# Reading a nanobody interface with a type III secretion chaperone

The target is a type III secretion system chaperone from Thalassomonas, or possibly one domain of it: MMLTSSLNDLLATLCQRQGWQPITADERGYFKLRLDNIALTLFTQGDLLLMDSPVLELSKDVQQRWYQQNKVLQLMSVNPDLAQFSTYYCEQQEQLCLYNTLPSELLDIRDFEASLASFVDGIEWINNQLLN

The starting binder is a 117-residue nanobody (VHH): QVQLQESGGGLVQAGGSLRLSCAASGSISSMKSMGWYRQAPGKQRELVAVIARSLTYYADSVKGRFTISRDNAKNTVYLQMDSLRPEDTAVYYCNAYRGALSGGNYWGQGTQVTVSS

Folding the sequences together gives this model.
Amino acid sequence: MMLTSSLNDLLATLCQRQGWQPITADERGYFKLRLDNIALTLFTQGDLLLMDSPVLELSKDVQQRWYQQNKVLQLMSVNPDLAQFSTYYCEQQEQLCLYNTLPSELLDIRDFEASLASFVDGIEWINNQLLN
Amino acid sequence: QVQLQESGGGLVQAGGSLRLSCAASGSISSMKSMGWYRQAPGKQRELVAVIARSLTYYADSVKGRFTISRDNAKNTVYLQMDSLRPEDTAVYYCNAYRGALSGGNYWGQGTQVTVSS
């Protein structure tokens, strides 16, 4: 019987499987982890699990900033593997971020691990495209 | 649509090693979790190992003896099996899994591994 688990339980299982030290939430309820050098922030809102990571620090130059934002939006529109993800602009940190939203009640550990891998793949692909 | 083909099975003496390969035709980039299962005669199919990027998992019965790996450039998943025991005798199946929300759970045809005592 597969268990539908909270984010706490999913992370505990993940850490046990990988031999990592336990990951606990900070004072804001955010869990931080790194997968293949990509920093991820995980948290819940109601019954949803959110994954969040910056993809691009925006330039202070206005024209370059608009180019960066438009390029990321274009990349999101042409790659169907990114269709489940969304972007948002964090004005406080001058960053574009990628996020994914999943119903936390439906995830087992293999789905959770696959979702992490999918999210990191998306971030790496965007980063590689931005180098060109 | 992903098609999976295992190879590398055979007969080996206890204590020996084998390396299984799973070549995928079609895109495996959307298959975020790849794995190996096995089924011995008269038993249920059981999970042996899974890999999703750097995340790995091994069944207790094989941990420390088997290593799963993935070569994205060759579109191939491997299972290195060391210190083989007669109880490792089974048909080994490659599995590709897209995720619960997307569906897609694909299996190879299997390769026989026989470990003689």

The site is largely helical. On the target, Leu14, Trp20 and Leu35 offer a hydrophobic patch, Asp36, Asp121 and Glu124 supply negative charge, and Arg110 faces both the nanobody's framework and its binding loops (CDRs). Numbering is sequential along each chain and follows no antibody scheme.

All structures and binding outcomes here are computed predictions, not laboratory measurements.

## 1. T56S

T56S, in CDR2, ties with the starting design by the score. Either residue hydrogen-bonds to target Gln18 through its backbone, which probably explains why threonine's methyl group is dispensable. The starting design remains the running best.

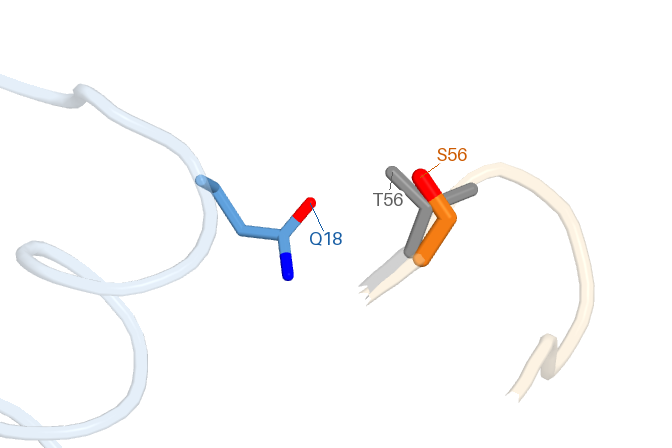
T56S beside target Gln18, with the old side chain gray, the new one orange and target residues blue. Here and below, any dashes link polar atoms that lie close in one sampled model; the text follows the consensus of the predictions, so the two can differ.

## 2. S33T

The CDR1 mutant S33T is inferior by the score and is dropped. Binder Ser33 rests against target Arg110 and hydrogen-bonds to it, whereas threonine only grazes Arg110 and Ala114. Binder Tyr37 also loses its hydrogen bond to that arginine, suggesting that the added methyl disturbs a closely fitted polar arrangement.

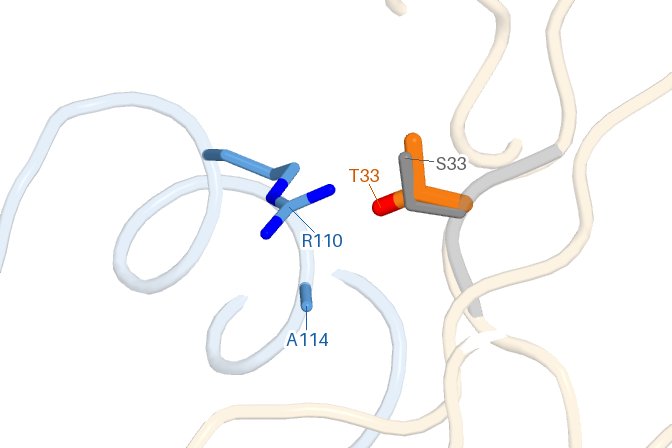
S33T with target Arg110 and Ala114.

## 3. R53G

With R53G in CDR2, the design is inferior by the score. Binder Arg53 forms salt bridges with target Asp36, Asp121 and Glu124 and lies against Ala117 and Val120. Glycine keeps no consistent contact, and the nanobody docks differently. The arginine, which is retained, probably helps orient the binder.

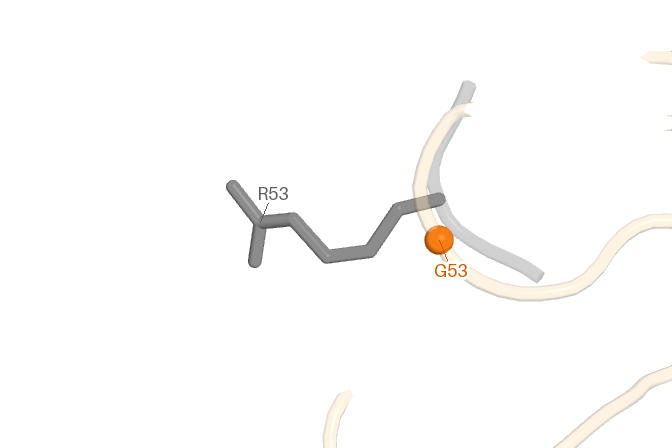
R53G, with the old binder laid onto the new pose and no target residue near enough to draw.

## 4. G99S

G99S, in CDR3, is superior by the score and becomes the running best. Glycine and serine both merely brush target Asp111, so the contacts do not explain the gain. Serine may restrict the loop's flexibility, but that is conjecture.

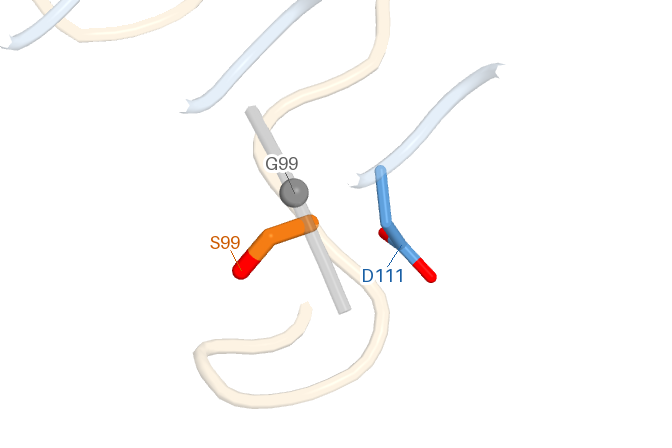
G99S near target Asp111.

## 5. V50S

Adding V50S in CDR2 gives a mutant that is superior by the score, and it is carried forward. Valine sits against target Arg110, while serine only skims Arg110 and Glu113. Binder Ser33 also loses its packing against the arginine. A small polar residue may suit these charged surroundings, although the contacts alone do not account for the improvement.

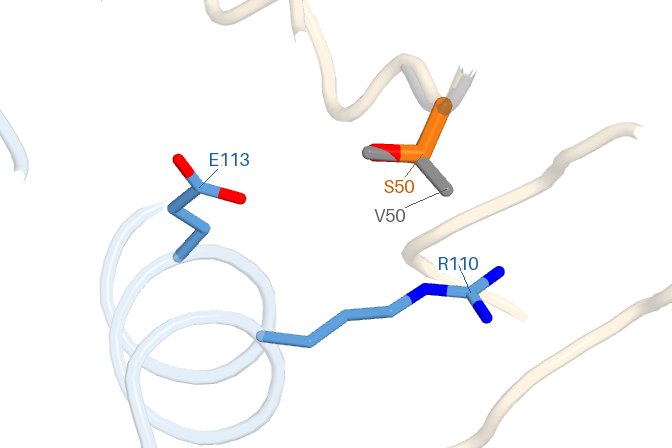
V50S with target Arg110 and Glu113.

## 6. L55Y

L55Y, in CDR2, is far inferior by the score. Binder Leu55 nestles among target Leu14, Gln18, Trp20, Leu35 and Glu113. The tyrosine mutant cannot be placed reliably, so its contacts are unknown. A plausible reading is that the rigid, hydroxyl-bearing ring does not fit this partly hydrophobic pocket. Leucine stays.

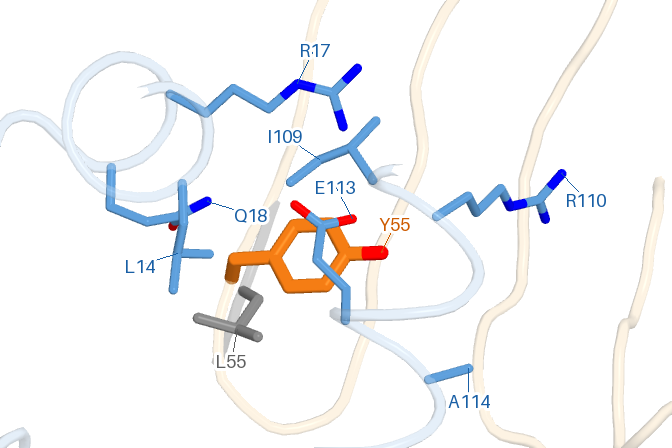
L55Y laid onto the earlier design's pose, with target residues including Leu14, Gln18 and Glu113.

## 7. Y97I

The CDR3 substitution Y97I is superior by the score and joins G99S and V50S in the running best. Tyrosine lies against target Arg110 and Asp111, hydrogen-bonding to the latter. Isoleucine gives up that bond and contacts Arg110 and Ala114.

New packing also appears elsewhere: binder Ser33, Ser50 and Ala52 meet target Ala114, Arg110 and Glu113, respectively. The smaller side chain may let the neighboring loops settle closer.

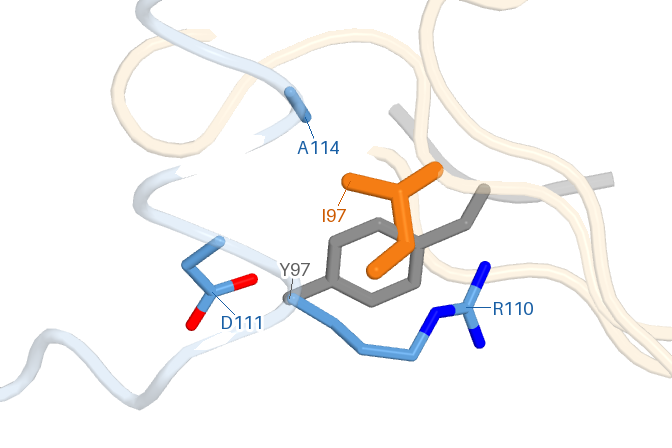
Y97I with target Arg110, Asp111 and Ala114.

## 8. I97V

Shortening the same side chain with I97V leaves the design about level by the score. Valine keeps the contact with target Arg110 but not Ala114, and binder Leu47 loses its contact with Arg110. Either branched hydrophobic residue appears adequate here, and the running best keeps isoleucine.

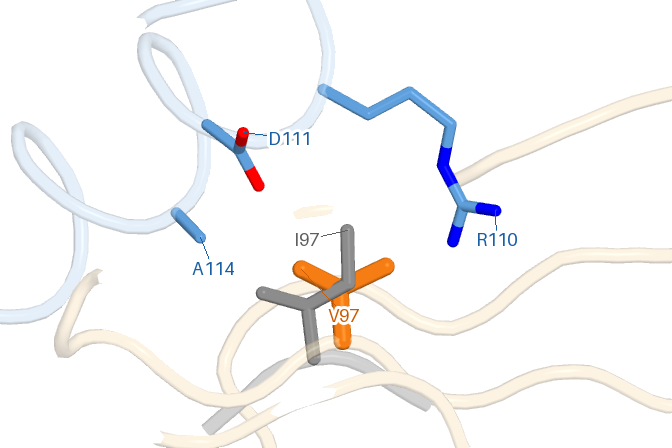
I97V with target Arg110, Asp111 and Ala114.

## 9. L55V

By the score, the CDR2 mutant L55V is far inferior and is discarded. Valine still reaches target Leu14 and Gln18 but loses leucine's contacts with Trp20, Leu35 and Glu113. Binder Leu47 also parts from target Arg110. Taken with L55Y, this suggests that the pocket needs leucine's length and shape as well as its hydrophobicity.

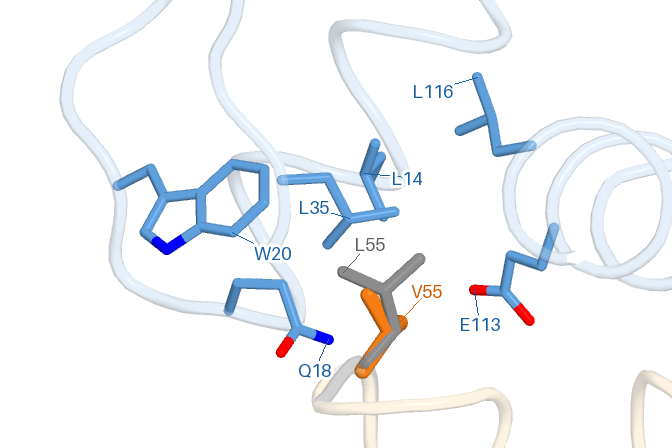
L55V with target residues including Leu14, Gln18, Trp20 and Leu35.

## 10. Y57W

Y57W, in CDR2, is comparable to the running best by the score. Both rings lie against target Arg17, and the mutant gains a hydrogen bond from binder Ser50 to that arginine. Aromatic rings commonly pair with arginine, and either seems to serve. Tyrosine is kept.

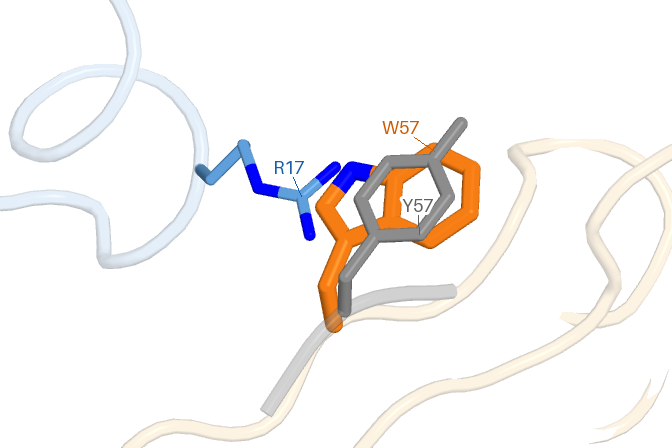
Y57W beside target Arg17.

## 11. N95D

Introducing N95D in CDR3 makes little difference by the score, and it is not adopted. Asparagine's hydrogen bond to target Arg110 becomes a salt bridge. Binder Ala100 and Leu101 gain contacts, while binder Ser33, Leu47 and Leu101 lose others. These trades, or the cost of stripping water from a charge, may offset the new attraction.

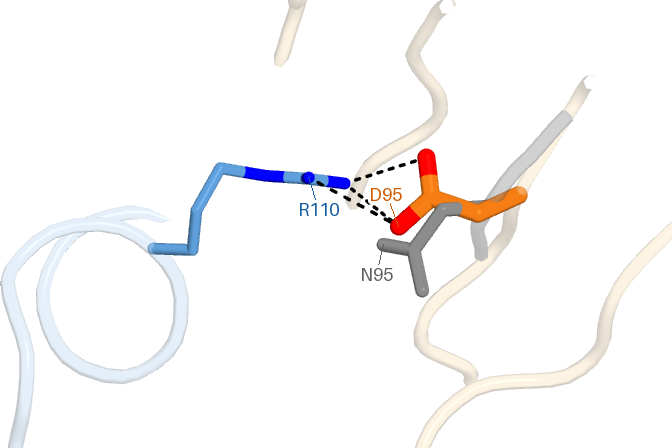
N95D beside target Arg110.

## 12. L101N

The CDR3 mutant L101N is on a par with the running best by the score. Leucine leans on target Leu102 and Pro103. Asparagine instead contacts target Gln84 and Leu102 and hydrogen-bonds to target Asn100 and the backbone of target Thr101. The backbone of binder Ala100 also gains a hydrogen bond to target Ser115. Polar contacts apparently replace hydrophobic ones without net benefit, and leucine remains.

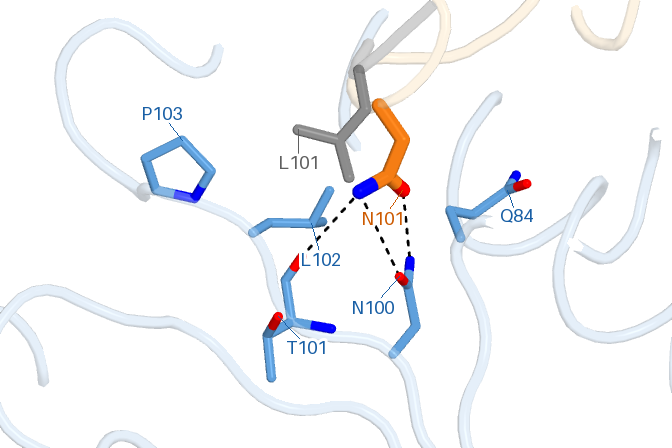
L101N with target Gln84, Asn100, Thr101, Leu102 and Pro103.

## 13. S30Y

S30Y, in CDR1, leaves the score essentially unchanged and is set aside. Serine has only a glancing contact with target Asp81, whereas tyrosine hydrogen-bonds to target Asp121. Meanwhile, binder Ser33 loses target Ala114, and binder Leu101 trades target Leu102 for Leu106 and Leu107. The new bond may be worth little more than the bonds to water it replaces.

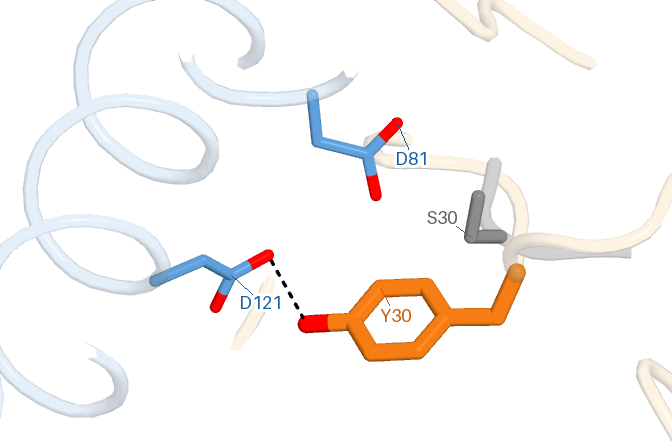
S30Y with target Asp81 and Asp121.

## 14. A100P

With A100P in CDR3, the mutant roughly matches the running best by the score. Proline keeps alanine's contact with target Asp111 and adds Ala114 and Ser115, while binder Leu101 reaches target Leu107. The loop seems to tolerate the ring, but the extra contacts bring no clear advantage, so alanine stays.

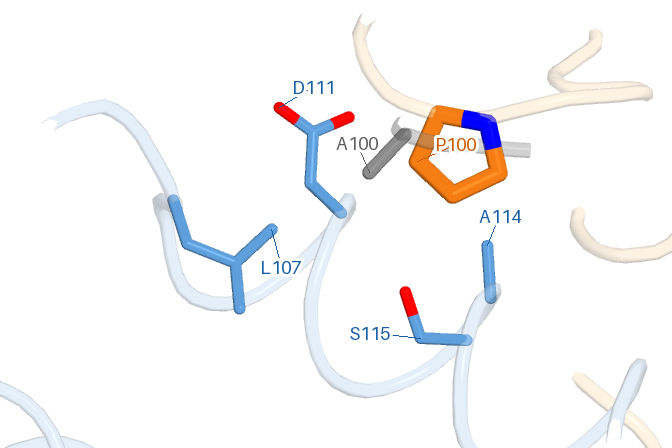
A100P with target Leu107, Asp111, Ala114 and Ser115.

## 15. S54Y

S54Y, in CDR2, is inferior by the score and is not kept. Serine hydrogen-bonds to target Asp36, while tyrosine only rests against it. Binder Arg53 and Leu55 also lose packing against target Asp36 and Leu35, respectively, so the bulky ring probably unsettles both neighbors.

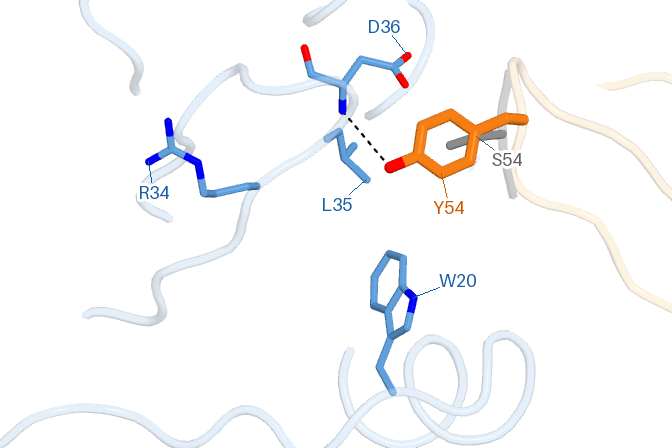
S54Y with target Trp20, Arg34, Leu35 and Asp36.

## The resulting design

The best design overall carries V50S, Y97I and G99S. It is far superior to the start by the score, and its interface is predicted with confidence.

Its sequence is: QVQLQESGGGLVQAGGSLRLSCAASGSISSMKSMGWYRQAPGKQRELVASIARSLTYYADSVKGRFTISRDNAKNTVYLQMDSLRPEDTAVYYCNAIRSALSGGNYWGQGTQVTVSS

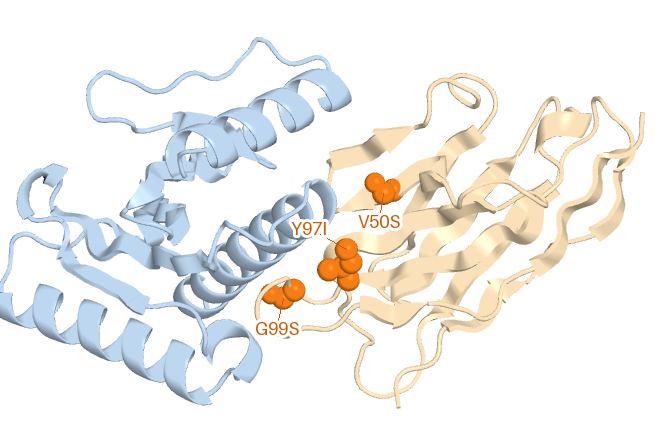
The whole final complex, with the target pale blue, the binder pale orange and the side chains changed by V50S, Y97I and G99S as orange spheres.

## What this target wants from a binder

The predictions favor a closely fitted CDR2. Binder Arg53 supplies a long, positive side chain for target Asp36, Asp121 and Glu124. Binder Ser54 offers a small hydrogen-bonding group to Asp36, and binder Leu55 fills the pocket at target Leu14, Trp20 and Leu35.

Around target Arg110, they favor serines at binder positions 33 and 50, isoleucine or valine at 97, and polar partners such as Tyr37 and either asparagine or aspartate at 95. Serine is preferred to glycine at binder position 99, for reasons the contacts leave open. Binder positions 30, 56, 57, 100 and 101 each tolerate the one alternative tried.

The changes to avoid in the binder are removing the arginine at 53, adding bulk at 33 or 54, and making the side chain at 55 shorter or bulkier. Extra contacts alone are a poor guide to predicted binding, since several mutants gain a hydrogen bond or salt bridge without improving.